How does a nanobody grip a surface that mixes opposite charges with an exposed aromatic ring? This site on the HICA protein sets a tryptophan, threonines and a lysine on strands, beside loops bearing both acidic and basic side chains. A binder has to cover the nonpolar parts while giving the polar groups partners to replace the water they lose. All structures and outcomes here are computed, and none has been tested by experiment.

Target sequence: MTVFKSRKVVSSLKRKGFVEEPRDHMTYTLCDEDGKLTTIWTKVSHNGQDINKYLIKQMSNQTRLSKEDFEDLINCPLSKEMYYKKLRDKGLL

Starting nanobody: QVQLVESGGGSAQPGGSLRLSCAVSGSIANAYFIGWFRQAPGKQRELVARIFVSSGSTNYADSVKGRFTISRDNGWNTVYLQSNSLKPEDSAVYYCNVGRQDPETGFNYDYWGQGTQVTVSS

Co-folded model of the target and the binder:
């Protein structure tokens, strides 16, 4: 059963094109290839809670990925460039 | 359901000002932010400004910082974008947006108005 440390998820999101916005939750909004903030966003709680299977599913929906592709985004096989390509193929970029 | 109706767009000279309004009807329960995006021809929609509903904190695109101000009334019935020091690069259709998150599924819902055109002459 996959569980991620919050720090791993946060660092991966930032490497994969998301910009951190520290509000009530840590909000991560995807930046496009021109440096502009898009409509794609997710959030992580401030308390450092582990990202369990339920939260993985929620975050996969929010990032417009399957659960498996989201896990690959976090674990590194899905690169930033591959992620952008998937979004462009869906008309989201 | 939320419905959003923009108004206040139009033509401006460089350096001019426009005040955009977004009339919000329906419930904003579970809204995470309310704000403004814009889209120029051939470009993707980009964030201009948004207010995070629970905290009242605001966020601005770098291109508009110091020139644009987002605000709202106490009841969230209207959200405003005061657009000062307008530049030709600000020409776009401006869309009011509500970002909601389904508390059960975690799915993000974006609600959009019809858009209002802002044209800044060169």
């Amino acid at each position: 059963m996959t569980v991620f440390k919050s720090r791993k998820v946060v660092s991966s999101l930032k490497r994969k094109g998301f910009v951190e916005e520290p509000r009530d939750h840590m909000t991560y909004t995807l930046c496009d290839e021109d440096g502009k903030l898009t409509t794609i966003w997710t959030k992580v709680s401030h308390n450092g809670q582990d990202i369990n299977k339920y939260l993985i599913k929620q975050m996969s929906n929010q990032t417009r990925l399957s659960k498996e592709d989201f896990e690959d985004l976090i674990n590194c096989p899905l690169s930033k460039e591959m992620y952008y390509k998937k979004l462009r193929d869906k008309g989201l970029l | 359901q939320v419905q959003l109706v923009e108004s206040g767009g139009g033509s401006a000279q460089p350096g001019g000002s426009l005040r955009l309004s977004c009339a919000v009807s329906g419930s904003i329960a579970n809204a995470y932010f309310i704000g403004w995006f814009r889209q120029a021809p051939g470009k993707q929609r980009e964030l201009v400004a948004r207010i995070f509903v629970s905290s009242g904190s605001t966020n601005y695109a770098d291109s508009v910082k110091g020139r644009f101000t987002i605000s709202r009334d106490n009841g969230w019935n209207t959200v405003y974008l005061q657009s000062n020091s307008l530049k030709p690069e600000d020409s776009a259709v401006y869309y009011c947006n509500v970002g909601r998150q389904d508390p059960e599924t975690g799915f993000n819902y974006d609600y959009w108005g019809q858009g209002t055109q802002v044209t800044v002459s060169s």

Numbering is sequential along each chain, not an antibody scheme. Swaps are always in the binder, and each is made on the running best, initially the starting nanobody.

## Design 1: Y32F and S57L

With Y32F in CDR1 and S57L in CDR2, the design ranks lower than the start. Binder Y32 hydrogen-bonds to target T27 and lies against W41 and K43, while binder S57 touches target R23. The variant cannot be placed reliably. Either the lost hydroxyls or the added leucine bulk could be responsible.

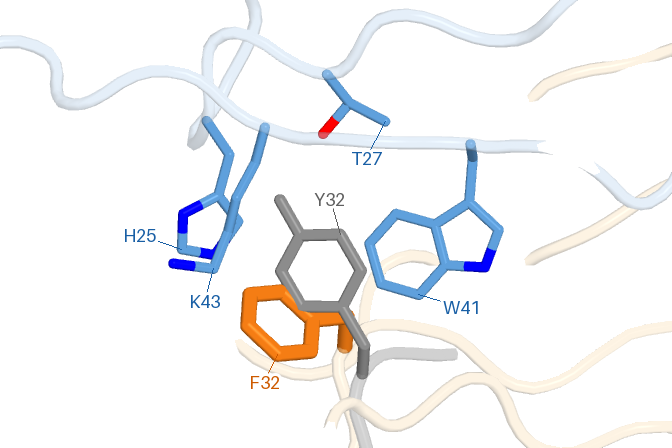
Y32F near target H25, T27, W41 and K43, with the old side chain gray, the new one orange and target residues blue. Throughout, dashed lines are the polar contacts of just the one model drawn; only those that persist from model to model count as bonds in the text.

## Design 2: F52N

The calculation disfavors F52N, in CDR2. The phenylalanine rests against target T27, and with a small amide in its place no dependable pose emerges. In these surroundings, the ring seems to supply useful packing.

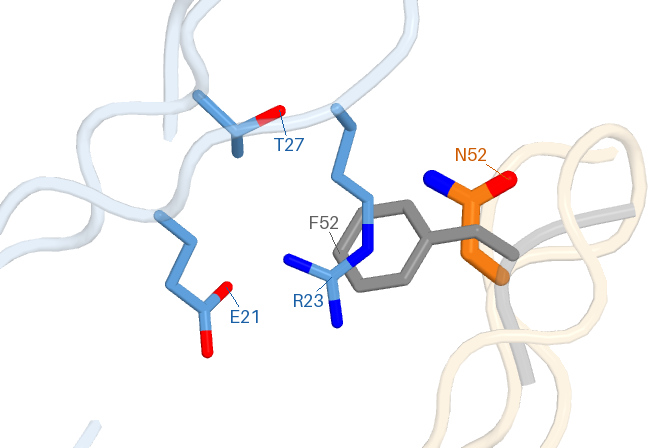
F52N beside target E21, R23 and T27.

## Design 3: R100E and Q101Y

The CDR3 pair R100E and Q101Y scores level with the start and is not kept. Position 100 only grazes target W41 with either charge. Binder Q101 contacts target W41 and hydrogen-bonds to K43, whereas tyrosine simply leans on K43. That hydrogen bond appears dispensable, unless the swaps offset each other.

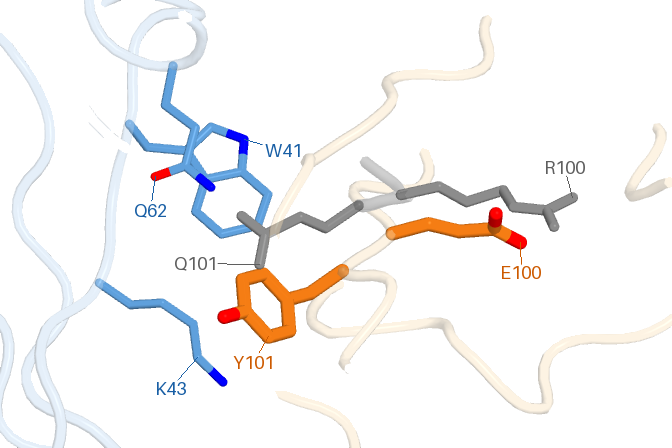
R100E and Q101Y with target W41, K43 and Q62.

## Design 4: F33L

F33L, in CDR1, has a negative predicted effect. Binder F33 sits against target W41, and the leucine variant has no trustworthy pose. Leucine is hydrophobic too, so the flat aromatic face may be what matters.

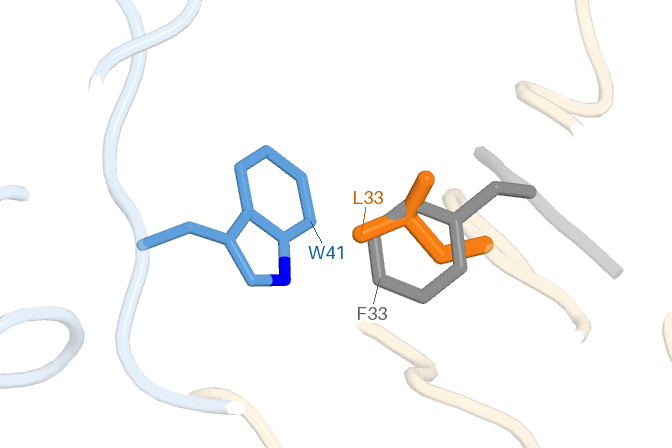
F33L next to target W41.

## Design 5: G56A and F107T

G56A in CDR2 with F107T in CDR3 ranks higher and becomes the running best. Position 56 makes no lasting target contact before or after, and threonine gives up the contact between binder F107 and target N61. These contacts do not explain the gain, and neither swap can be credited alone.

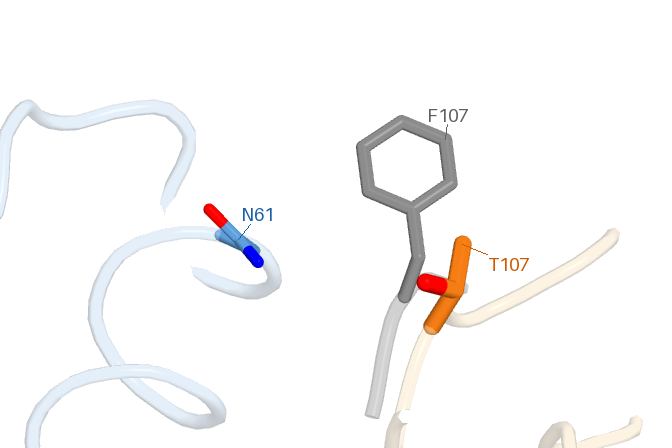
F107T near target N61.

## Design 6: F33V and F52H

Combining F33V with F52H scores far below the running best. Binder F33 covers target W41, and binder F52 now spans target E21, R23 and T27. With one ring removed and the other made smaller and more polar, the model finds no convincing arrangement. Lost packing is a plausible cause, at either position or both.

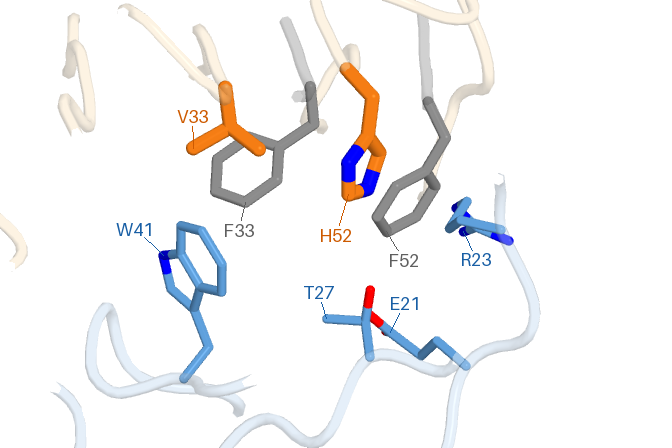
F33V and F52H among target E21, R23, T27 and W41.

## Design 7: Y32V and F52N

The calculation favors Y32V together with F52N, and both are carried forward. Valine loses the hydrogen bond to target T27 but still touches W41 and K43. Asparagine trades the ring's packing for a hydrogen bond to target D24.

Nearby, binder F33 extends onto target E21 and T27, and binder S55 meets target R23, although the backbone bond from binder L47 to target L37 disappears. Since F52N ranks lower in design 2, its value evidently depends on context, perhaps on a smaller residue at 32 letting the loops resettle.

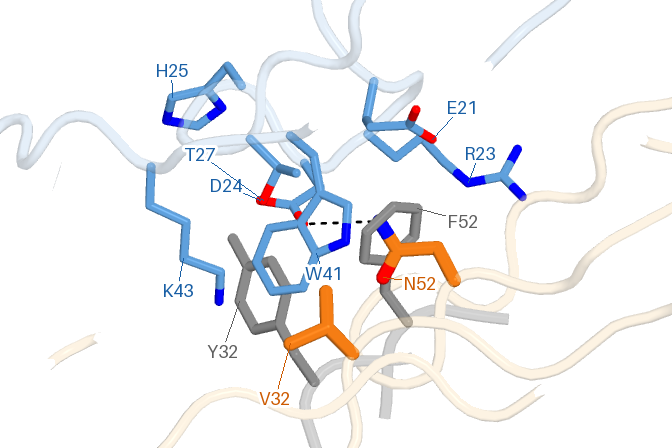
Y32V and F52N with target E21, R23, D24, T27, W41 and K43.

## Design 8: F33R

For F33R, the predicted effect is strongly negative. The ring now bridges target E21, T27 and W41. Arginine could in principle pair with E21, yet no credible pose results. As with leucine and valine, the likely problem is losing a broad, rigid surface.

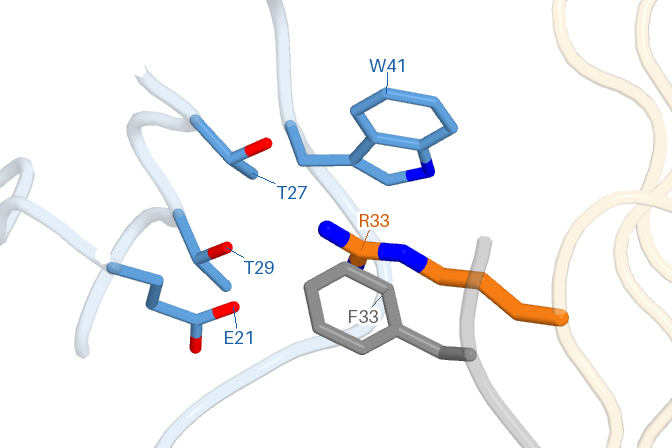
F33R amid target E21, T27, T29 and W41.

## Design 9: N108R and D110E

N108R and D110E, both in CDR3, rank far lower. Binder N108 hydrogen-bonds to the backbone of target W41 and nestles against W41 and Q62, while binder D110 touches target T39. The variant's placement is uncertain. Both replacements are longer and may overshoot a close fit, but their effects cannot be separated.

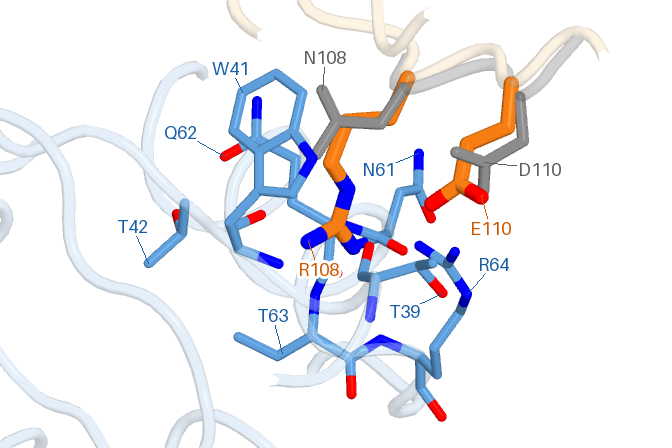
N108R and D110E laid onto the earlier pose, near target T39, W41, Q62 and R64.

## Design 10: A29S and V32D

The CDR1 swaps A29S and V32D score below the running best. Position 29 stays clear of the target. Aspartate at 32 keeps the contact with target W41 and forms a salt bridge to K43, but binder S57 loses its hold on target P22 and R23. A new salt bridge guarantees nothing: here it may not repay the cost of stripping water from a charge beside tryptophan.

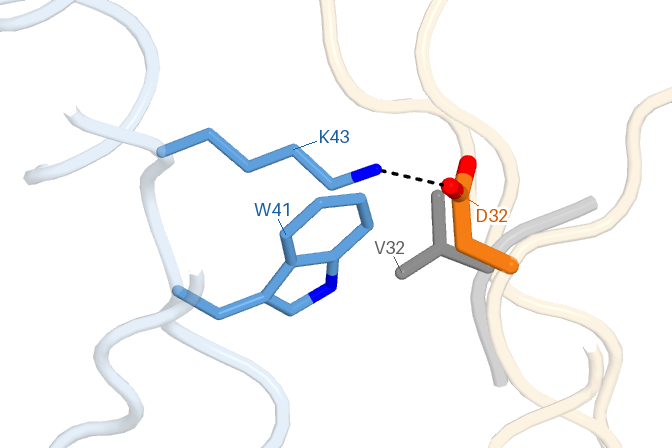
V32D beside target W41 and K43.

## Design 11: V32Q

V32Q has a positive predicted effect and joins the running best. Where valine only touches target W41 and K43, glutamine stays against W41 and hydrogen-bonds to both D24 and K43. Its neutral amide can donate to an acid and accept from a base, which probably suits this spot.

Binder S54 also gains a hydrogen bond to target D24. Those from binder Q44 to the target L93 backbone and from binder N59 to target E21 are lost.

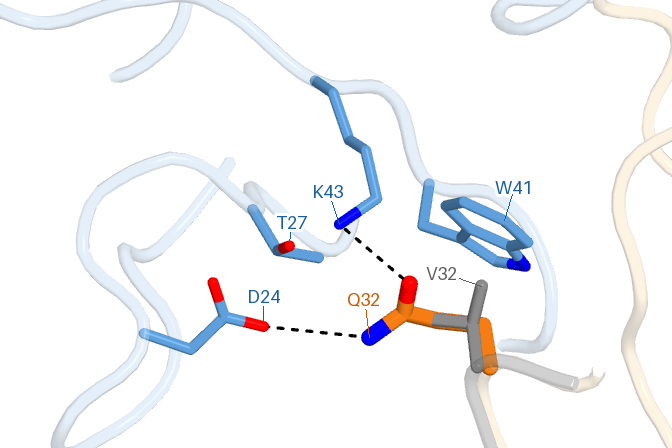
V32Q with target D24, T27, W41 and K43.

## Design 12: S54H

S54H, in CDR2, leaves the ranking essentially unchanged and is set aside. Serine hydrogen-bonds to target D24, whereas histidine only brushes D24 and K43. The serine's bond may matter little because binder Q32 and N52 already engage that acid.

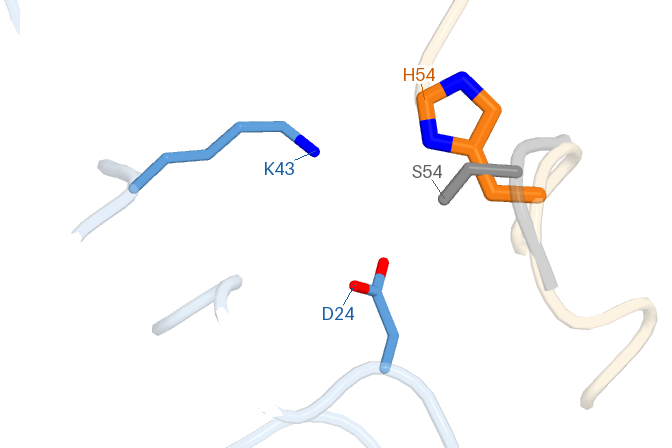
S54H near target D24 and K43.

## Design 13: Q32Y

Restoring tyrosine through Q32Y is heavily disfavored by the calculation. Glutamine's links to target D24, K43 and W41 give way to a complex that cannot be modelled with confidence. Tyrosine is tolerated alongside binder F52, but here and in design 2 it fares poorly alongside N52, suggesting that the positions are coupled.

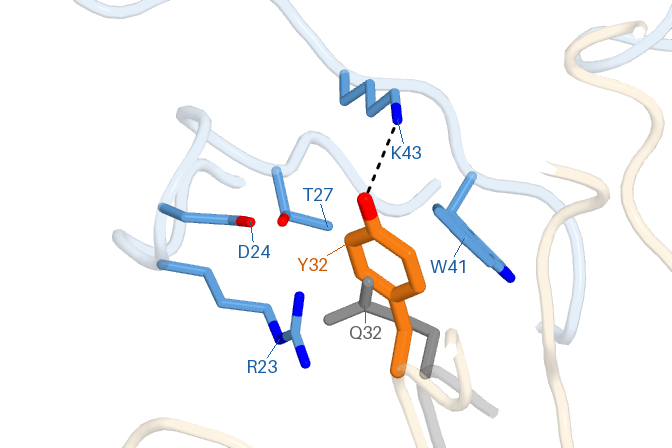
Q32Y among target R23, D24, T27, W41 and K43.

## Design 14: R100L

R100L scores above the running best and is retained. Both arginine and leucine make only glancing contact with target W41, so the contacts leave the improvement unexplained. Removing positive charge is not an obvious answer either, since design 3 does so without a net gain.

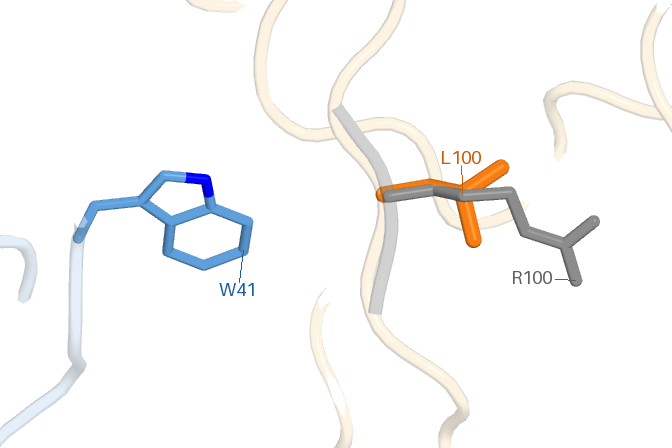
R100L near target W41.

## Design 15: L100P and D110S

L100P with D110S ranks much lower, and no reliable pose remains. Binder L100 only skims target W41, but binder D110 touches target T39 and now forms a salt bridge with R64. Serine cannot supply that charge, and proline may distort the CDR3 backbone. Either could account for the drop.

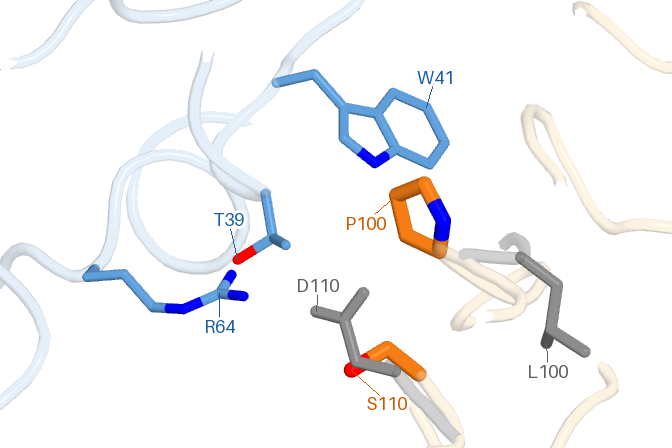
L100P and D110S laid onto the earlier pose, with target T39, W41 and R64.

## Design 16: S57Y and T105L

The predicted effect of S57Y in CDR2 and T105L in CDR3 is about neutral, so neither is adopted. Tyrosine replaces a hydrogen bond to the target P22 backbone with packing against that proline. Position 105 bonds to target Q58 through its own backbone, which leucine preserves.

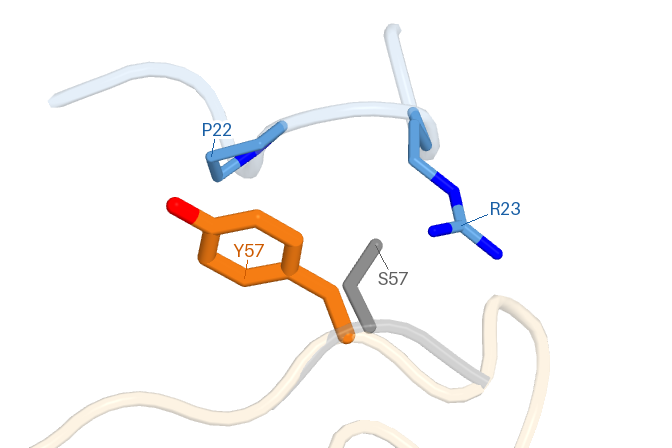
S57Y beside target P22 and R23.

## Design 17: A29D

A29D ranks alongside the running best, which stays as it is. Neither alanine nor aspartate makes a steady target contact, so the added charge probably remains in water.

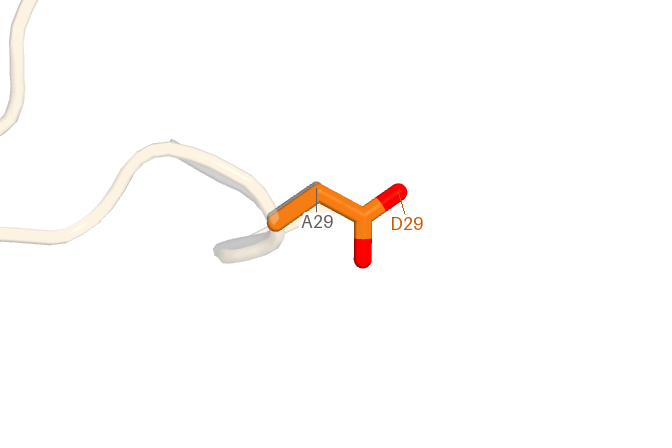
A29D, with no target residue close enough to draw.

## What the predictions favor

Design 14 is the best overall, carrying Y32Q, F52N, G56A, R100L and F107T. It ranks far above the start, with a confidently predicted interface.

Final nanobody: QVQLVESGGGSAQPGGSLRLSCAVSGSIANAQFIGWFRQAPGKQRELVARINVSSASTNYADSVKGRFTISRDNGWNTVYLQSNSLKPEDSAVYYCNVGLQDPETGTNYDYWGQGTQVTVSS

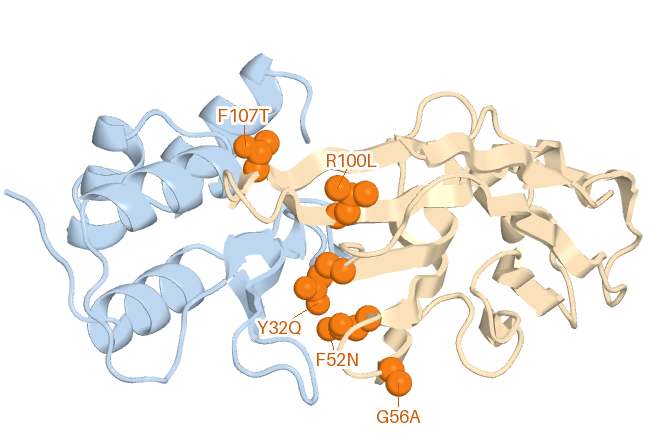
The final complex, with the target pale blue, the binder pale orange and side chains that differ from the start as orange spheres.

The predictions favor phenylalanine at binder 33, covering target E21, T27 and W41. They also favor neutral amides at binder 32 and 52, with glutamine bridging target D24 and K43 and asparagine bonding to D24. Leucine is preferred to arginine at 100, and A56 with T107 is favored as a pair, though contacts explain neither preference.

Binder N108 against target W41 and D110 against target R64 look worth keeping, with the caveat that they are only ever changed alongside another swap. Binder R50 and E46 form salt bridges to target E21 and K36, and binder F37 and W112 cover target T39, but none of these is varied. Binder positions 29, 54, 57, 101 and 105 appear more forgiving.

The calculations argue against replacing F33, against combining Y32 with N52 and, less certainly, against aspartate at 32, proline at 100 or longer side chains at 108 and 110. Overall, this target appears to want an aromatic face at its tryptophan, with uncharged hydrogen-bonding groups reaching the charges beside it.